Client: What are we starting from, and how does it sit?

Consultant: The target is a LuxR-family two-component transcriptional regulator from the Terrabacteria group, and the binder is a 63-residue minibinder. Every structure and binding outcome here is computed, and nothing is measured.

Target: MGDAGPIRILLVDDQELFRGGVRVALEAQPDFAVVGEAANGREALRLIDELGPDVVLLDIRMPVLDGVETVRAIFGAGADGATADASASAPGARPDGEVGSSASGAISRKPRVIMLTTFALDRAAATAIRLGASGFLLKDATPSFLAEAIRTVHAGNTVLAPDELSQLFSADVQRAAPTPAPEIFRQLSVRERAVFFAVAQGATNAEVAERQFISESTVKGHVSSILSKLQLRDRVQLVVFAHDHRLTEDRV

Starting binder: SIEEEIRRMLRILDRAVDFFRDKLPDPDDRIVVMAEKDGYRYTLSASVDEDGDPIVEFKVKKL

The binder's helix lies against target P162, F169, V173 and H243. Its first strand pairs backbone to backbone with target T158 and L160, and its third reaches V236 and V239.

Client: So if I introduce R11Q and D51M, does predicted binding go down?

Consultant: No, it is predicted to hold steady, and the baseline stays. In the helix, R11's salt bridge to target D244 becomes a hydrogen bond from glutamine. Loop residue 51 gives up its bridge to target K220 and only grazes E216. Neither charge pair seems essential here.

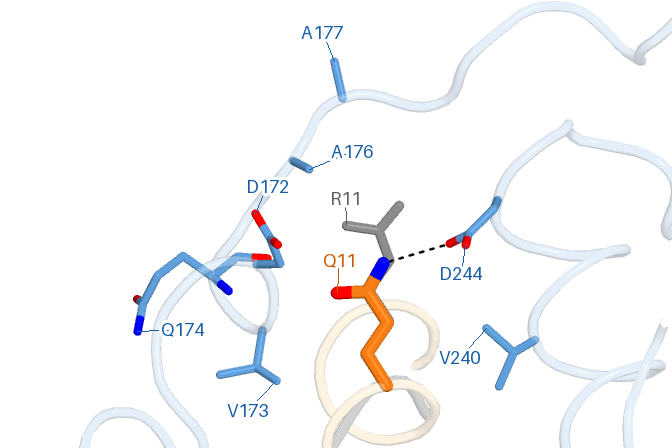
R11Q near target V173 and D244, with the old side chain gray, the new one orange and target residues blue. The close-ups each come from a single predicted structure, whose polar contacts are dashed; the text counts only contacts that most of the models share.

Client: Would the D29M, R30M mutant outcompete the baseline?

Consultant: Plausibly not; they look evenly matched in the predictions, so neither change is kept. Loop residue 29 trades a salt bridge with target R112 for packing on G156 and N157. Residue 30 still pairs with target T158 through its backbone, which needs no arginine.

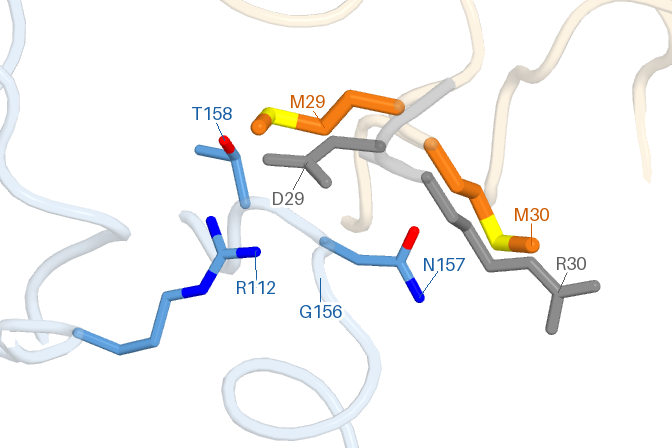
D29M and R30M beside target R112, N157 and T158.

Client: Is weaker binding predicted with R11I, A16I and M34L?

Consultant: Yes, weaker binding is predicted, and we discard them. Originally, binder R11 bridges to target D244, A16 touches F169, and M34 packs among F145, E148, T152 and V159. The mutant has no reliable modelled placement, so contacts cannot tell us which change hurts.

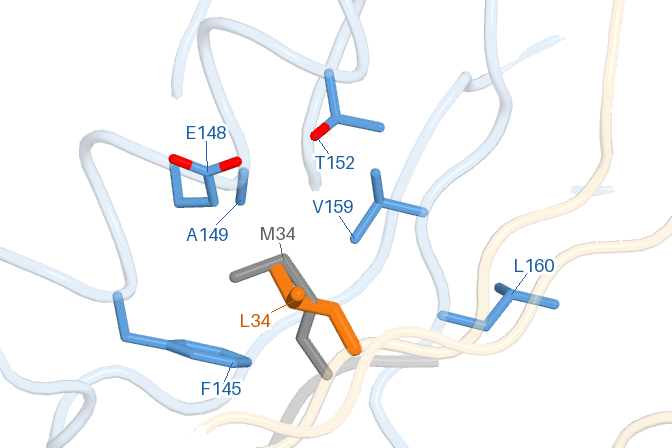
M34L among target F145, E148, T152 and V159.

Client: Is the D14E, R15K, K23Q mutant predicted to bind more tightly than the baseline?

Consultant: No, just as tightly by prediction, so the baseline stands. In the helix, E14 swaps the bridge to target R233 for a hydrogen bond to Q237. K15 keeps the packing on target F169 and V173 but loses a hydrogen bond, and loop residue Q23 just brushes R130. These exchanges may roughly cancel.

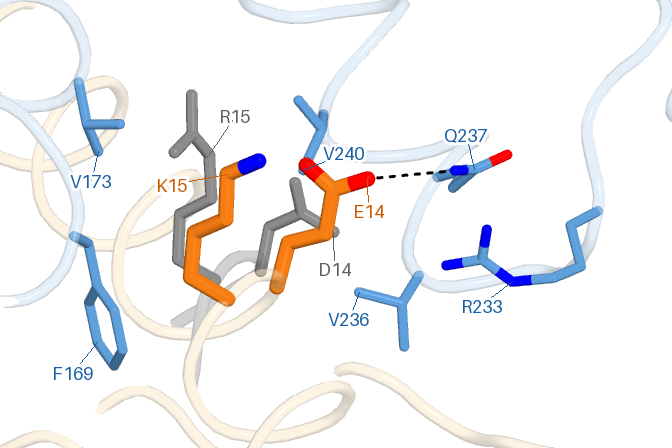
D14E and R15K with target F169, V173, R233 and Q237.

Client: Would K23W and D29S disrupt binding?

Consultant: No, predicted binding looks undisturbed, though we keep neither. Tryptophan rests on target R130 as lysine does, with no evident benefit from its bulk. Serine loses the bridge to target R112, again suggesting that pair is dispensable.

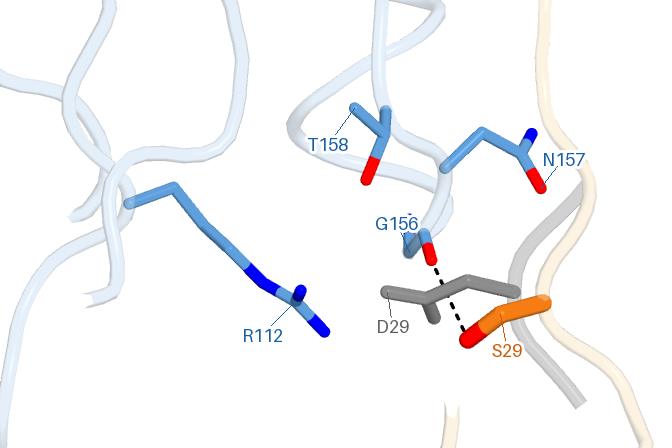
D29S near target R112, G156 and N157.

Client: Is the binder expected to hold the target more tightly with R8Y and F19E?

Consultant: Yes, far more tightly in the predictions, and this becomes the baseline. Both sit in the helix. R8 offers a salt bridge to target D163, whereas tyrosine hydrogen-bonds to D163 and S166 and packs on V173, Q174 and R175. E19 still touches target F169 and adds a bridge to R130. A hydroxyl-tipped ring suits a mixed polar and greasy patch, and an acid suits arginine, so either could drive the gain.

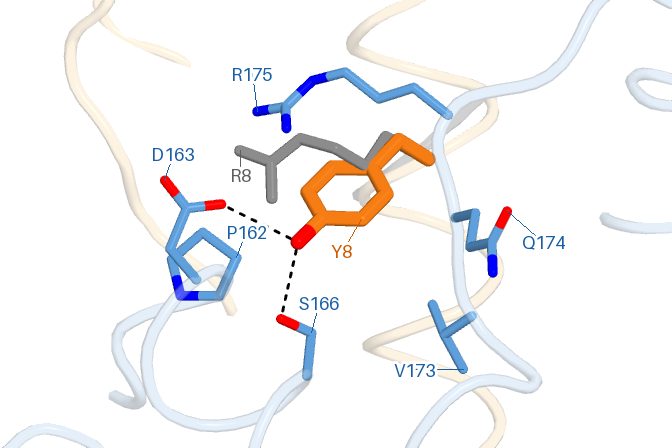
R8Y with target D163, S166, V173 and R175.

Client: So if I introduce I55Q and F58I, does computed binding go down?

Consultant: No, predicted binding goes up, and both third-strand changes join the baseline. I55 packs on target T204, while glutamine lies against R235 and hydrogen-bonds to it, which isoleucine's side chain cannot do. Residue 58 shrinks and largely leaves target H243. The new hydrogen bond may help, but the changes are not separated.

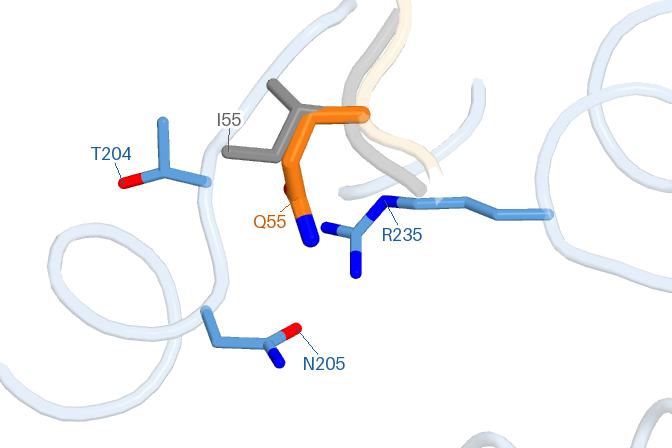
I55Q near target T204, N205 and R235.

Client: Would the I6T, A35L mutant outcompete the baseline?

Consultant: Plausibly not; the models put them level, and the baseline stays. Helix residue 6 loosens its contact with target H243. In the first strand, leucine packs on target P162 as alanine does, finding no new partner.

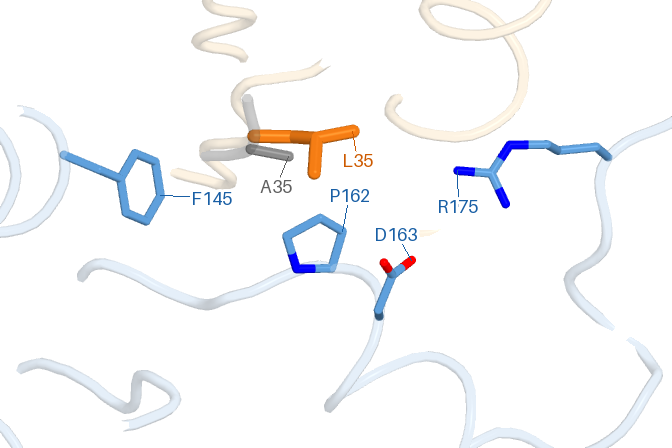
A35L beside target P162.

Client: Is the L10R, F20L mutant expected to bind less well?

Consultant: Yes, much weaker binding is expected, so both changes are dropped. Helix residue L10 packs on target V239 and H243, but arginine finds no stable contact. Loop residue F20 spans target A126, I129, R130, L160 and L165, while leucine reaches only I129. Lost hydrophobic packing at either site could explain it.

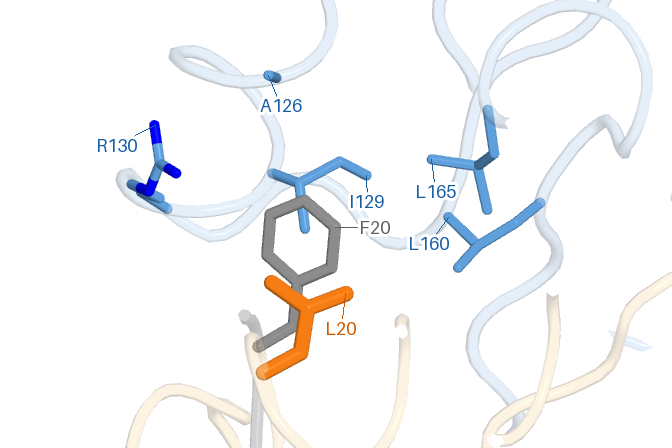
F20L among target A126, I129, R130, L160 and L165.

Client: Is the I12V, R15K, D29Q mutant modelled as binding more tightly?

Consultant: Yes, it is predicted to bind more tightly, and it becomes the baseline. V12 keeps target P162 and V173 but leaves L165 and S166. K15 stays on target F169 and V173 without arginine's bridge to D172, and Q29 loses the bridge to R112. Elsewhere, binder K23 and R30 gain hydrogen bonds involving backbone atoms with target A133 and N157. The changed residues mostly shed contacts, so the gain has no clear explanation.

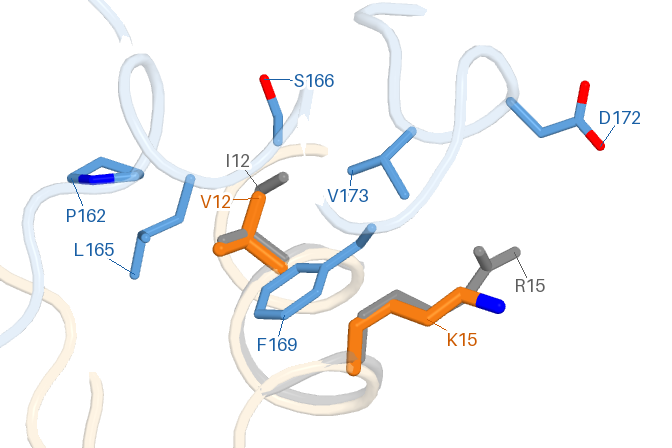
I12V and R15K with target P162, F169, D172 and V173.

Client: Would Y8D and V33A disrupt binding?

Consultant: Yes, predicted binding is severely disrupted, and we keep the baseline. Aspartate bridges to target R175 but loses tyrosine's hydrogen bonds to D163 and S166 and most of its packing. In the first strand, A33 still touches target P162, with less bulk. Losing the ring is a likely cause, though alanine may contribute.

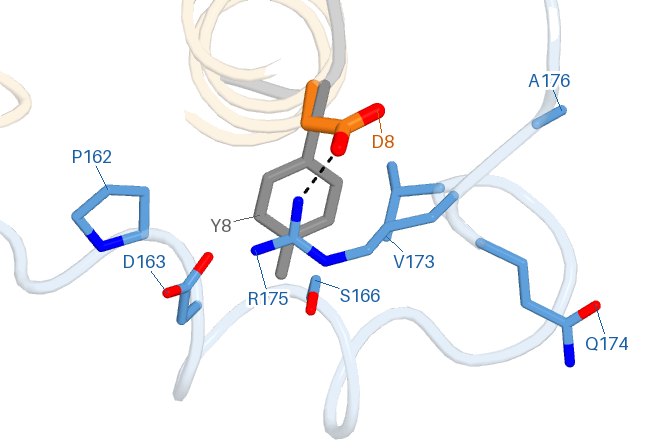
Y8D with target D163, S166 and R175.

Client: Is the R7Y, V56I mutant predicted to bind the target more tightly?

Consultant: No; computed binding is far weaker, so it is set aside. Helix residue R7 hydrogen-bonds to the backbone of target A176 and lies along A177 and P178. Tyrosine keeps only H243 and D244, and the binder's E3 and R11 lose their salt bridges. I56 retains valine's partners, target V236 and V239, so suspicion falls mainly on position 7.

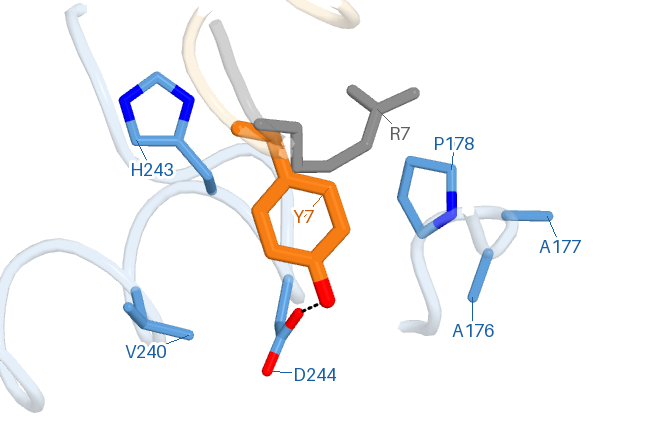
R7Y near target A176, P178, H243 and D244.

Client: So if I introduce R11E and V33F, does modelled binding go down?

Consultant: Yes, the predicted drop is steep, and neither is kept. E11 loses arginine's links to target Q174 and D244, touching V240 instead. Since glutamine is tolerated earlier, repulsion from D244 seems likelier than the missing bridge alone. F33 extends from target P162 to L160 and L165, but might crowd the strand pairing.

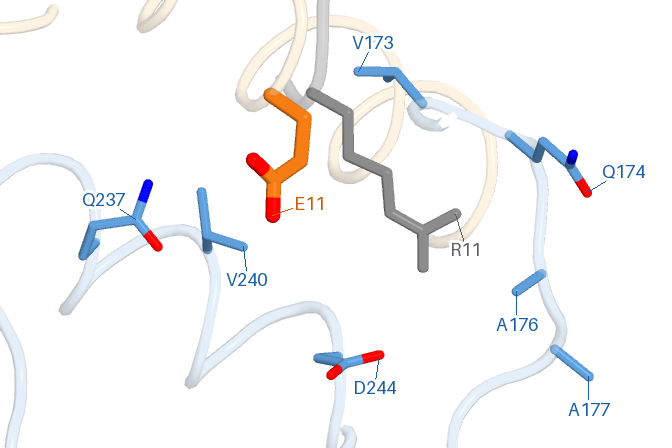
R11E near target Q174, V240 and D244.

Client: Would the Y8R, V33L, Q55E mutant outcompete the baseline?

Consultant: No, it is predicted to lose by a wide margin, so the baseline stays. R8 returns to the D163 salt bridge and gives up tyrosine's broad packing. L33 adds contact with target L160, while E55 swaps the R235 hydrogen bond for one to N205's backbone. This fits a preference for tyrosine, but both mutants that remove it also alter V33.

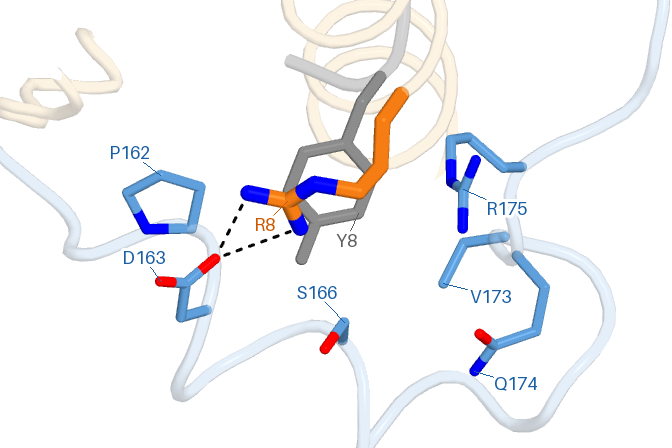
Y8R with target D163, S166, V173 and R175.

Client: Is weaker binding expected from R7H and D51Y?

Consultant: Yes, weaker binding is predicted, and both are left out. Like tyrosine, H7 contacts target H243 and D244 but misses A176 through P178. Y51 loses the bridge to target K220 and settles on nothing else. That bridge looks expendable with D51M, so arginine's long reach at 7 is probably the greater loss.

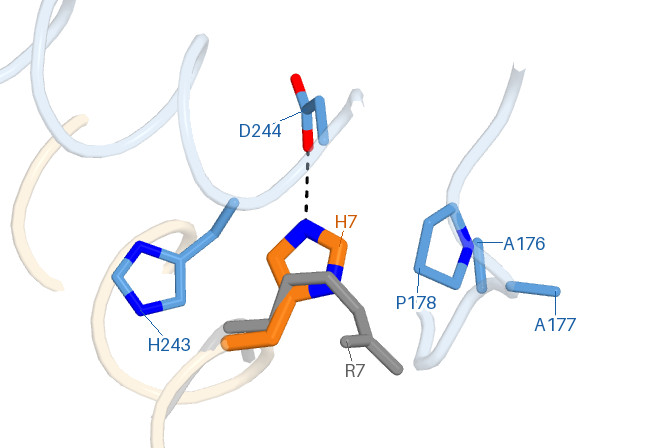
R7H near target A176, P178, H243 and D244.

Client: Is the M34F, D49H mutant expected to bind more tightly?

Consultant: No, about as tightly by prediction, so the baseline stands. F34 keeps methionine's packing on target F145, E148, A149 and V159 and its backbone pairing with L160, suggesting room for a ring. Second-strand residue 49 loses only a glancing contact with target N205.

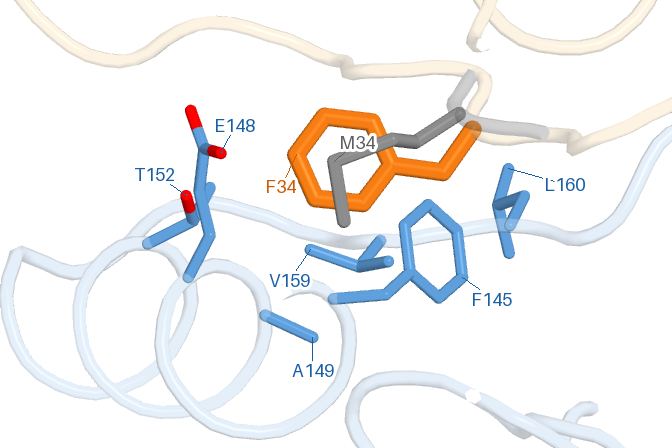
M34F among target F145, E148, A149 and V159.

Client: Which design is best overall?

Consultant: The one carrying R8Y, I12V, R15K, F19E, D29Q, I55Q and F58I. It is predicted to bind far better than the start, with a confidently modelled interface.

Final binder: SIEEEIRYMLRVLDKAVDEFRDKLPDPDQRIVVMAEKDGYRYTLSASVDEDGDPQVEIKVKKL

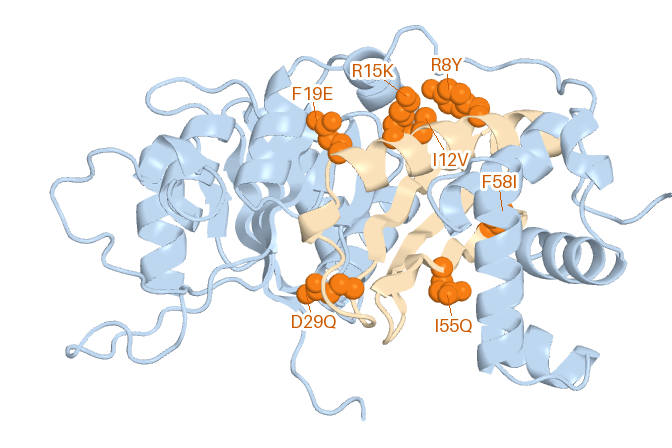
The final complex, with the target pale blue, the binder pale orange and side chains that differ from the start as orange spheres.

Client: What does this target want from a binder?

Consultant: Changes come in groups, so individual preferences are inferences. On the binder's helix, the predictions favor arginine at 7 reaching target A176 through P178, tyrosine at 8 by D163 and S166, leucine at 10 on V239 and H243, and an acid at 19 facing R130. Position 11 suits a hydrogen-bond donor for target D244.

Beyond the helix, they favor phenylalanine at 20 against target I129 and L160, backbone pairing from 30, 32 and 34, valine at 33, a large hydrophobic residue at 34, and glutamine at 55 beside target R235. Loop positions 23 and 29 look forgiving.

They argue against rings at 7, charges at 8 or 10, an acid at 11, shrinking 20 and resizing 33.